Designing a minibinder against the ribosomal silencing factor RsfS

RsfS is a bacterial protein that binds the large ribosomal subunit and keeps it from joining the small one.

Target sequence: MKNVKNTLNSKHMLSTISNLLSEHHAINITTIDVKQTTSFTDFMLICEGTSQRHIEALVDELIKSPLITVRNKSQNKCKDDLWMVVDCLDVVVHIMHKDARHHYQLEKLWEPI

The site spans a set of target strands carrying M44, W83 to D87, V92 and H94, a helical stretch running from about H103 to W110, and nearby loops that include F40, R71 and N72. The binder is a 65-residue miniprotein with three helices.

Starting binder sequence: SERERKLEEAMAYAERSYDRAMRKIEELSAKGKLSPEEAKDHEDAAQNMALQLLFNGMPQEMLNQ

Folding the sequences together gives this model.
């Protein structure tokens, strides 16, 4: 129905999120288009923070940005020290320490079959 | 109520994420592309992701802030 318009909106959000994370020194930003394999989101963005503090700061920047829609801005109760997930509706953001990223290999899990 | 509806939506959303991840794990395992240890690590990742999505979507009042 409005797939082209929805795709453009989610790509714009993806670019906005990616730029914000890059500006705050997130490392190895990778995106996966999941529109063909699931209906709960359009993209997954996976990146690295250098420490627990850096990961938390990246999460805080996403939540406080007026340009980014976050499903529930009160997200401080369920935190993994090395891996935080921020639900930006059409983009699900994974901010991980390098050790967690290498261990779980989320890219393999969410790649198209 | 609105609070109950938001909880149901958060649970459904987390469940869809978990179910999708489990289907992928099963496919990779059936193709011989995952060892038992790798499959367990991916299952743990799917559970952690689903739990975080659930709490991201829950009303703050239910998190006892």
């Amino acid at each position: 129905m409005k797939n082209v318009k929805n795709t453009l909106n989610s790509k714009h959000m993806l670019s906005t999120i990616s730029n914000l994370l890059s500006e705050h020194h997130a490392i190895n930003i990778t995106t996966i288009d999941v529109k063909q394999t699931t209906s709960f989101t359009d993209f997954m963005l996976i990146c690295e923070g250098t420490s627990q503090r850096h990961i938390e700061a990246l999460v805080d920047e996403l939540i406080k940005s007026p340009l980014i829609t976050v499903r529930n801005k009160s997200q401080n109760k369920c935190k993994d020290d090395l891996w935080m997930v921020v639900d930006c509706l059409d983009v699900v953001v994974h901010i991980m320490h390098k050790d967690a990223r290498h261990h779980y290999q989320l890219e393999k899990l969410w790649e198209p079959i | 109520s609105e609070r109950e509806r938001k909880l149901e939506e958060a649970m459904a959303y987390a469940e869809r994420s978990y179910d999708r991840a489990m289907r992928k794990i099963e496919e990779l395992s059936a193709k011989g592309k995952l060892s038992p240890e790798e499959a367990k690590d991916h299952e743990d990742a799917a559970q952690n992701m689903a739990l975080q999505l659930l709490f991201n979507g829950m009303p703050q009042e239910m998190l006892n802030q």

Every structure and effect described here is computed, and none has been measured. Each step makes one or two swaps in the parent sequence, meaning the best binder so far, and is compared with it.

Step 1. The M58E variant's predicted grip on the target is looser than before. The binder's M58 lies in a loop, where its backbone hydrogen-bonds to target N72. Glutamate makes no steady contact there, and the binder's N56 also loses its bond to the backbone of target V85. Since glutamate offers the same backbone groups as methionine, the effect is probably indirect, perhaps a shift of the loop.

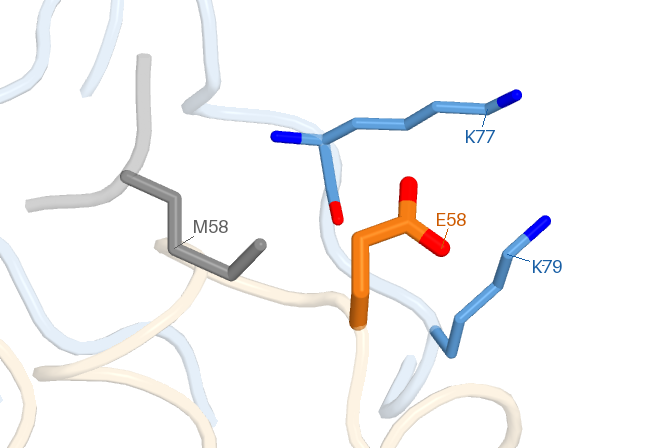
M58E near target K77 and K79, with the old binder laid onto the new pose, the old side chain gray, the new one orange and target residues blue. These views use one predicted model apiece and draw its polar contacts as dashes; the text counts only contacts that most of the models share.

Step 2. With L53V and N56Y together, predicted binding is sharply reduced. Both binder positions lie in helix 2 and pack against target D87, and N56 also hydrogen-bonds to target Q75 and the backbone of V85. The variant cannot be placed reliably, so its contacts are unknown. Valine is shorter than leucine and less suited to a helix, while tyrosine replaces a compact amide with a bulky ring. Either could be responsible.

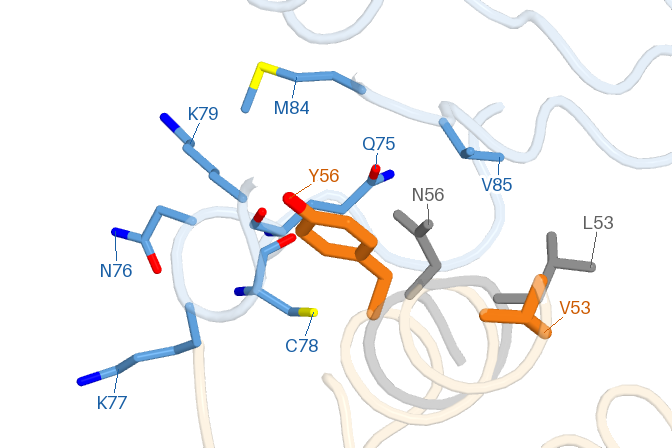
L53V and N56Y, laid onto the parent's pose, near target Q75, C78, M84 and V85.

Step 3. The double swap Q52N and L63A is classed as strongly affinity-reducing in the prediction. From binder helix 2, Q52 hydrogen-bonds to the backbone of target W83 and V85 and lies against C78, M84 and V85. In helix 3, L63 touches target K77. No trustworthy pose emerges. Asparagine keeps the amide but is one carbon shorter and may fall short of the strand, although trimming L63 could also contribute.

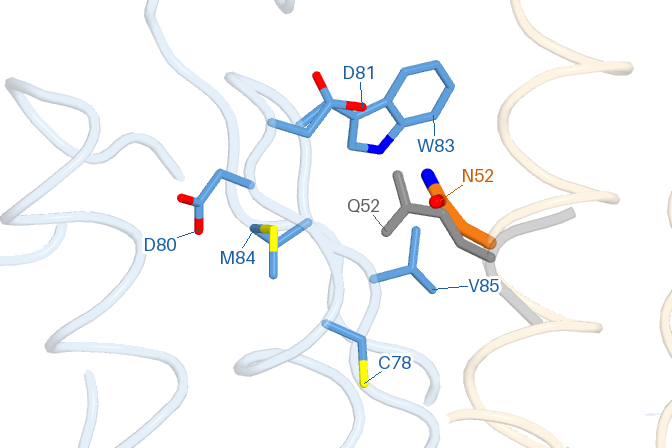
Q52N beside target C78, W83, M84 and V85.

Step 4. Pairing N48D with L63F is likely a major setback for modelled binding. The binder's N48, in helix 2, rests on target W83, and L63 on target K77. The variant's position is uncertain. Aspartate would put a negative charge against an aromatic ring, and phenylalanine is bulkier and stiffer than leucine, but the two effects cannot be separated.

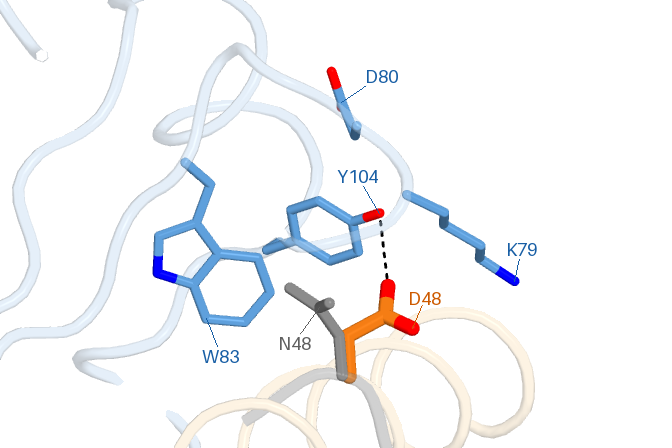
N48D near target K79, D80, W83 and Y104.

Step 5. Set against the parent sequence, the variant carrying A21V and I25V is predicted to bind worse. These binder residues sit one turn apart in helix 1, and both pack on target L109. One swap adds bulk and the other removes it, and no dependable pose results. Both positions stay hydrophobic, which suggests that the fit around L109 depends on shape as well.

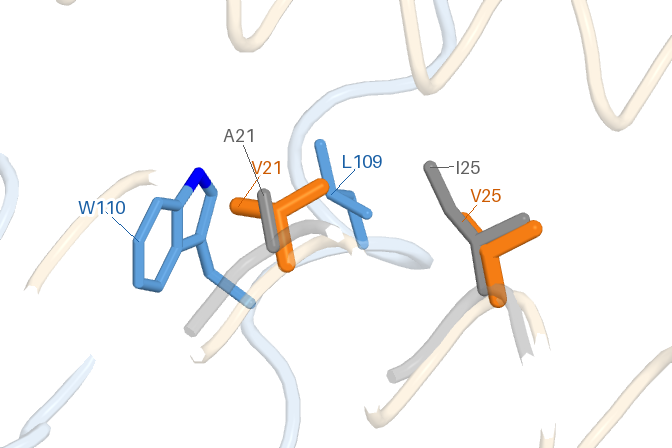
A21V and I25V, laid onto the parent's pose, beside target L109 and W110.

Step 6. In silico, Q52H with N56P should lower affinity greatly. In the parent sequence, the binder's Q52 and N56 both hydrogen-bond to the backbone of the target strand around V85. The variant has no convincing placement. Histidine lacks glutamine's flexible amide, and proline both removes an amide and tends to disrupt a helix, so either might undo this attachment.

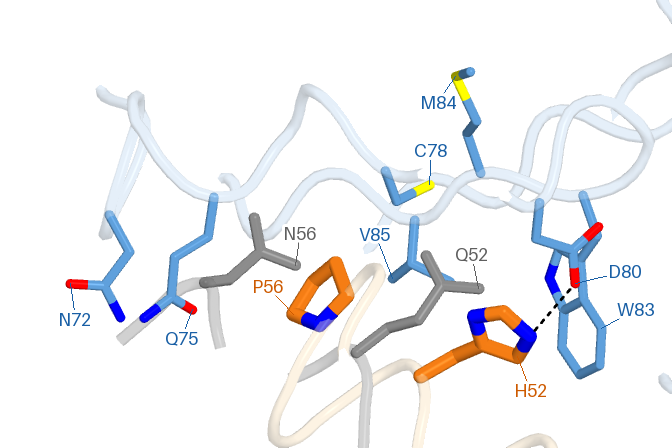
Q52H and N56P near target Q75, C78, W83 and V85.

Step 7. The S17K variant is expected to hold the target more loosely than its parent does. The binder's small S17, in helix 1, sits against target F40. With lysine there, the binding geometry is unresolved. A plausible reading is that a long, charged side chain fits poorly where the helix passes close to this ring.

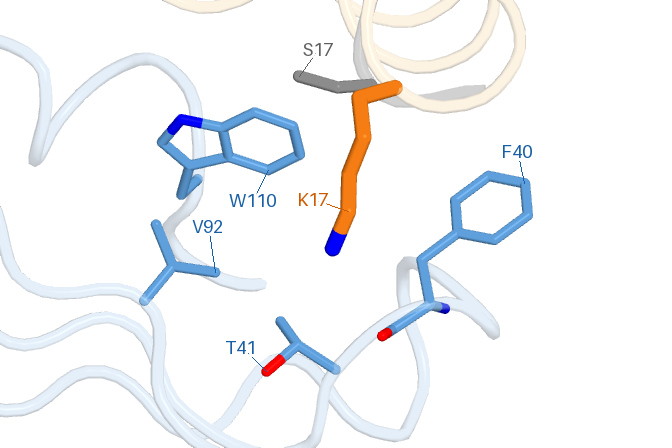
S17K among target F40, T41, V92 and W110.

Step 8. After A45V, computed binding to the target is reduced. The methyl group of the binder's A45, in helix 2, nestles against target W83 and Y104. The valine variant yields no reliable complex. Although a hydrophobic residue should suit these rings, valine branches right next to the backbone and may simply crowd them.

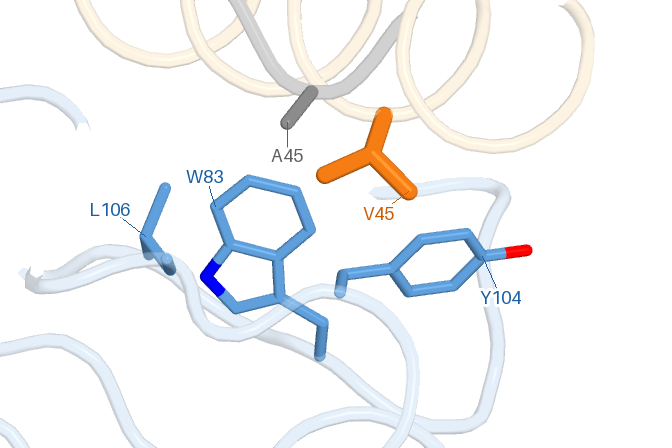
A45V beside target W83, Y104 and L106.

Step 9. A45Q falls in the affinity-reducing class of predictions. The binder again gives up the alanine that meets target W83 and Y104, and again its placement is unclear. Glutamine is polar and flexible, unlike valine, but both are larger than alanine. Limited room is the simplest inference that covers both results.

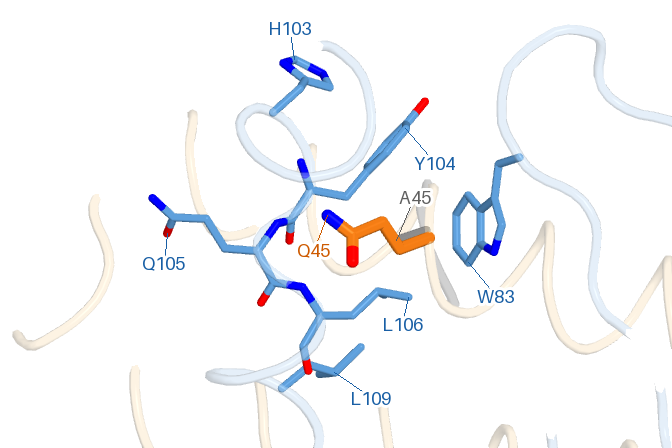
A45Q, laid onto the parent's pose, near target W83, H103, Y104 and L109.

Step 10. L28Q is likely a setback for predicted affinity. Late in binder helix 1, L28 packs against target K108, a residue whose charged tip sits on a long hydrocarbon stem. The variant gives no clear pose. Glutamine is similar in size to leucine but polar, so it may be a poorer partner for that stem.

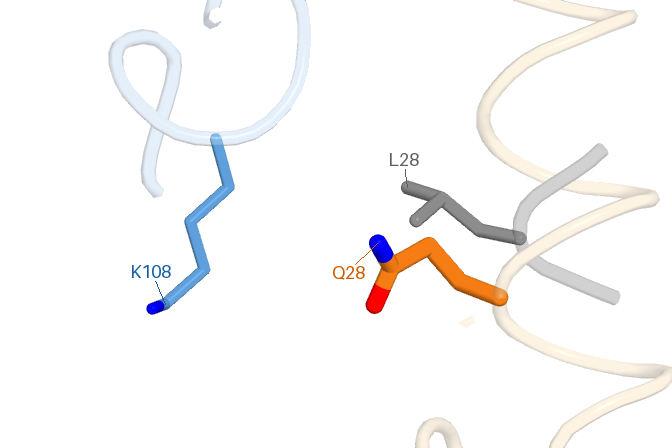
L28Q beside target K108.

Step 11. Compared with the parent sequence, L28D is judged a worse binder by the prediction. Where leucine meets target K108, aspartate instead touches and hydrogen-bonds to target H103, forming no salt bridge with the lysine. The binder also loses the packing of R20 on target W110, that of E27 on target I113, and the bond from K24 to the backbone of target E111. Both polar swaps at position 28 thus suggest that leucine helps seat helix 1.

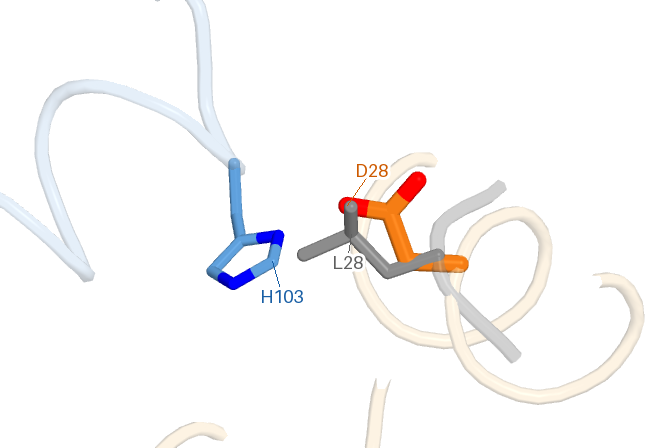
L28D beside target H103, with the old binder laid onto the new pose.

Step 12. In silico, K33R should leave affinity essentially unaltered. The binder's K33 lies in the loop after helix 1 and hydrogen-bonds to target K108 through its backbone. Arginine keeps the positive charge but only grazes K108, and the bond from binder K24 to the backbone of target E111 disappears. Neither bond seems essential, and the parent sequence stays as it is.

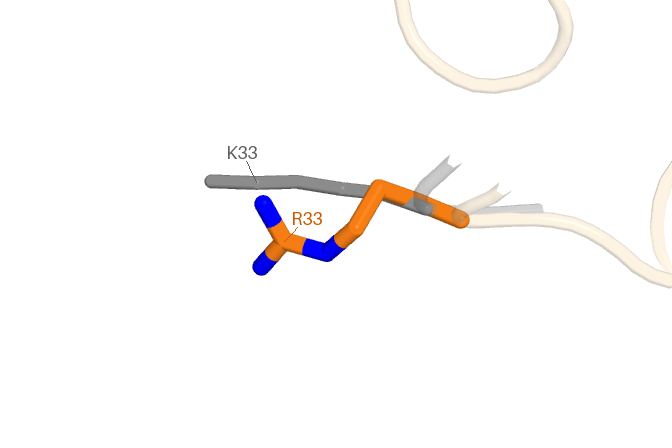
K33R, with no target residue close enough to be drawn.

Step 13. With Y13F and M49A, the modelled grip on the target is far looser than before. In binder helix 1, Y13 packs on target F40 and D87 and hydrogen-bonds to D87 and the F40 backbone. In helix 2, M49 reaches among target F40, M44, W83, H94 and W110. The variant cannot be positioned with confidence. Phenylalanine removes the hydrogen-bonding hydroxyl, and alanine would leave a largely aromatic pocket unfilled. Either loss, or both, could explain the drop.

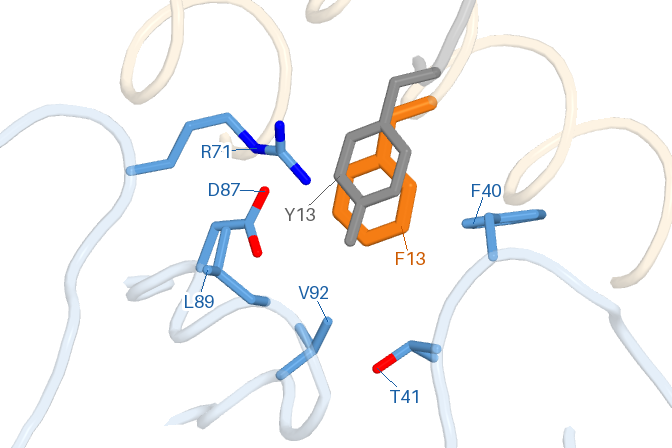
Y13F near target F40, R71, D87 and L89.

Step 14. Following Q52R and L63M, predicted binding is much reduced. The binder loses the glutamine that bonds to the backbone of target W83 and V85, and changes the leucine touching target K77. No credible pose is found. Arginine is longer than glutamine and cannot accept hydrogen bonds with its side chain. All three replacements of Q52 fare badly, which points to a need for glutamine, but each comes with a second swap.

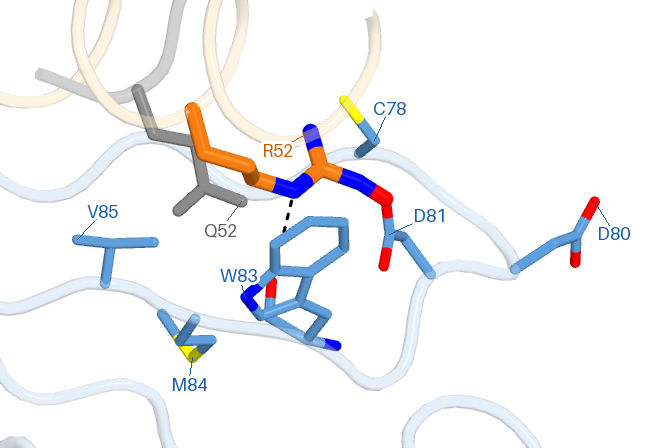
Q52R near target C78, D80, W83 and V85.

Step 15. D41N is predicted to be strongly affinity-enhancing. The binder's D41, in helix 2, only brushes target H103 and Y104, whereas asparagine packs against H103 and hydrogen-bonds to it. Next door, binder H42 gains a bond to the backbone of target Q105. Binder K24 loses its bond to target E111, and binder Q52 its packing on target M84. A neutral amide can both donate and accept hydrogen bonds and is cheaper to bury than a carboxylate, which may let it settle against the histidine. D41N is carried into the parent sequence.

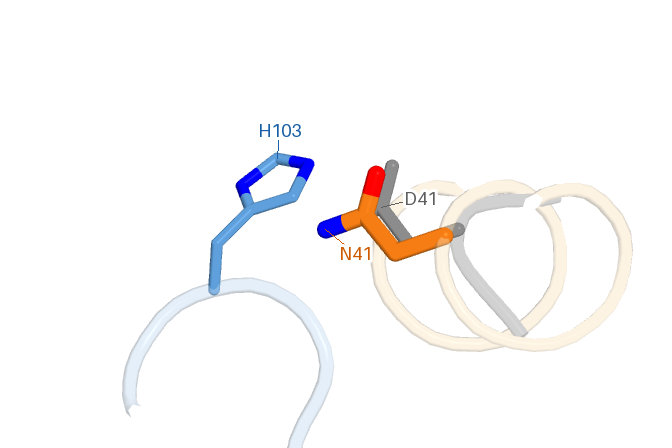
D41N beside target H103.

Step 16. Adding Y13R and H42A is likely an improvement in predicted binding. In the current parent sequence, binder Y13 packs on target F40, R71 and D87 and hydrogen-bonds to D87 and the F40 backbone. Arginine keeps the F40 contacts, forms a salt bridge with D87 and adds a bond to the backbone of target L89, though it lies against the like-charged R71. Binder H42 bonds to the backbone of target Y104 and Q105 and packs on K108 and L109, while alanine merely skims L109. The salt bridge is an attractive explanation, but removing histidine could also ease crowding, and neither swap is tested alone. Both are kept.

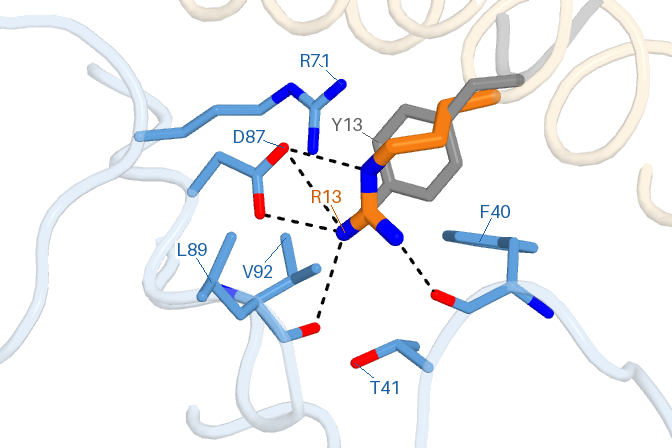
Y13R near target F40, R71, D87 and L89.

The best design overall carries Y13R, D41N and H42A, and is predicted to bind far better than the starting binder, with a confidently modelled interface.

Final binder sequence: SERERKLEEAMARAERSYDRAMRKIEELSAKGKLSPEEAKNAEDAAQNMALQLLFNGMPQEMLNQ

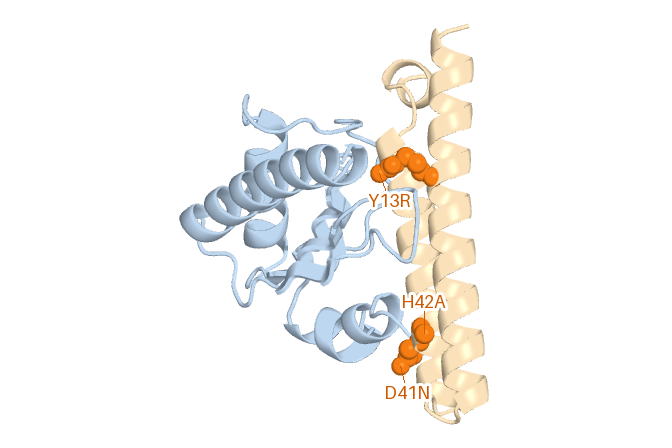
The whole final complex, with the target pale blue, the binder pale orange and the side chains that differ from the start as orange spheres.

The predictions favor a binder that fits closely over the target's hydrophobic residues. That means small side chains at binder positions 17 and 45, facing target F40 and the W83 and Y104 pair, and leucine at 28 against target K108. They also favor keeping binder A21 and I25 on target L109, and M49 in the pocket lined by target F40, M44, W83, H94 and W110, although these are changed only in double swaps.

Among polar contacts, the clearest predicted gain comes from a neutral amide at binder position 41, facing target H103. Arginine at 13, paired with target D87, is favored in combination with alanine at 42. Binder Q52 and N56 appear worth keeping for their bonds to the target backbone around V85, again on evidence from double swaps, while position 33 accepts lysine or arginine. The predictions argue against extra bulk at 17 or 45, polar replacements at 28, glutamate at 58, and a return to aspartate at 41.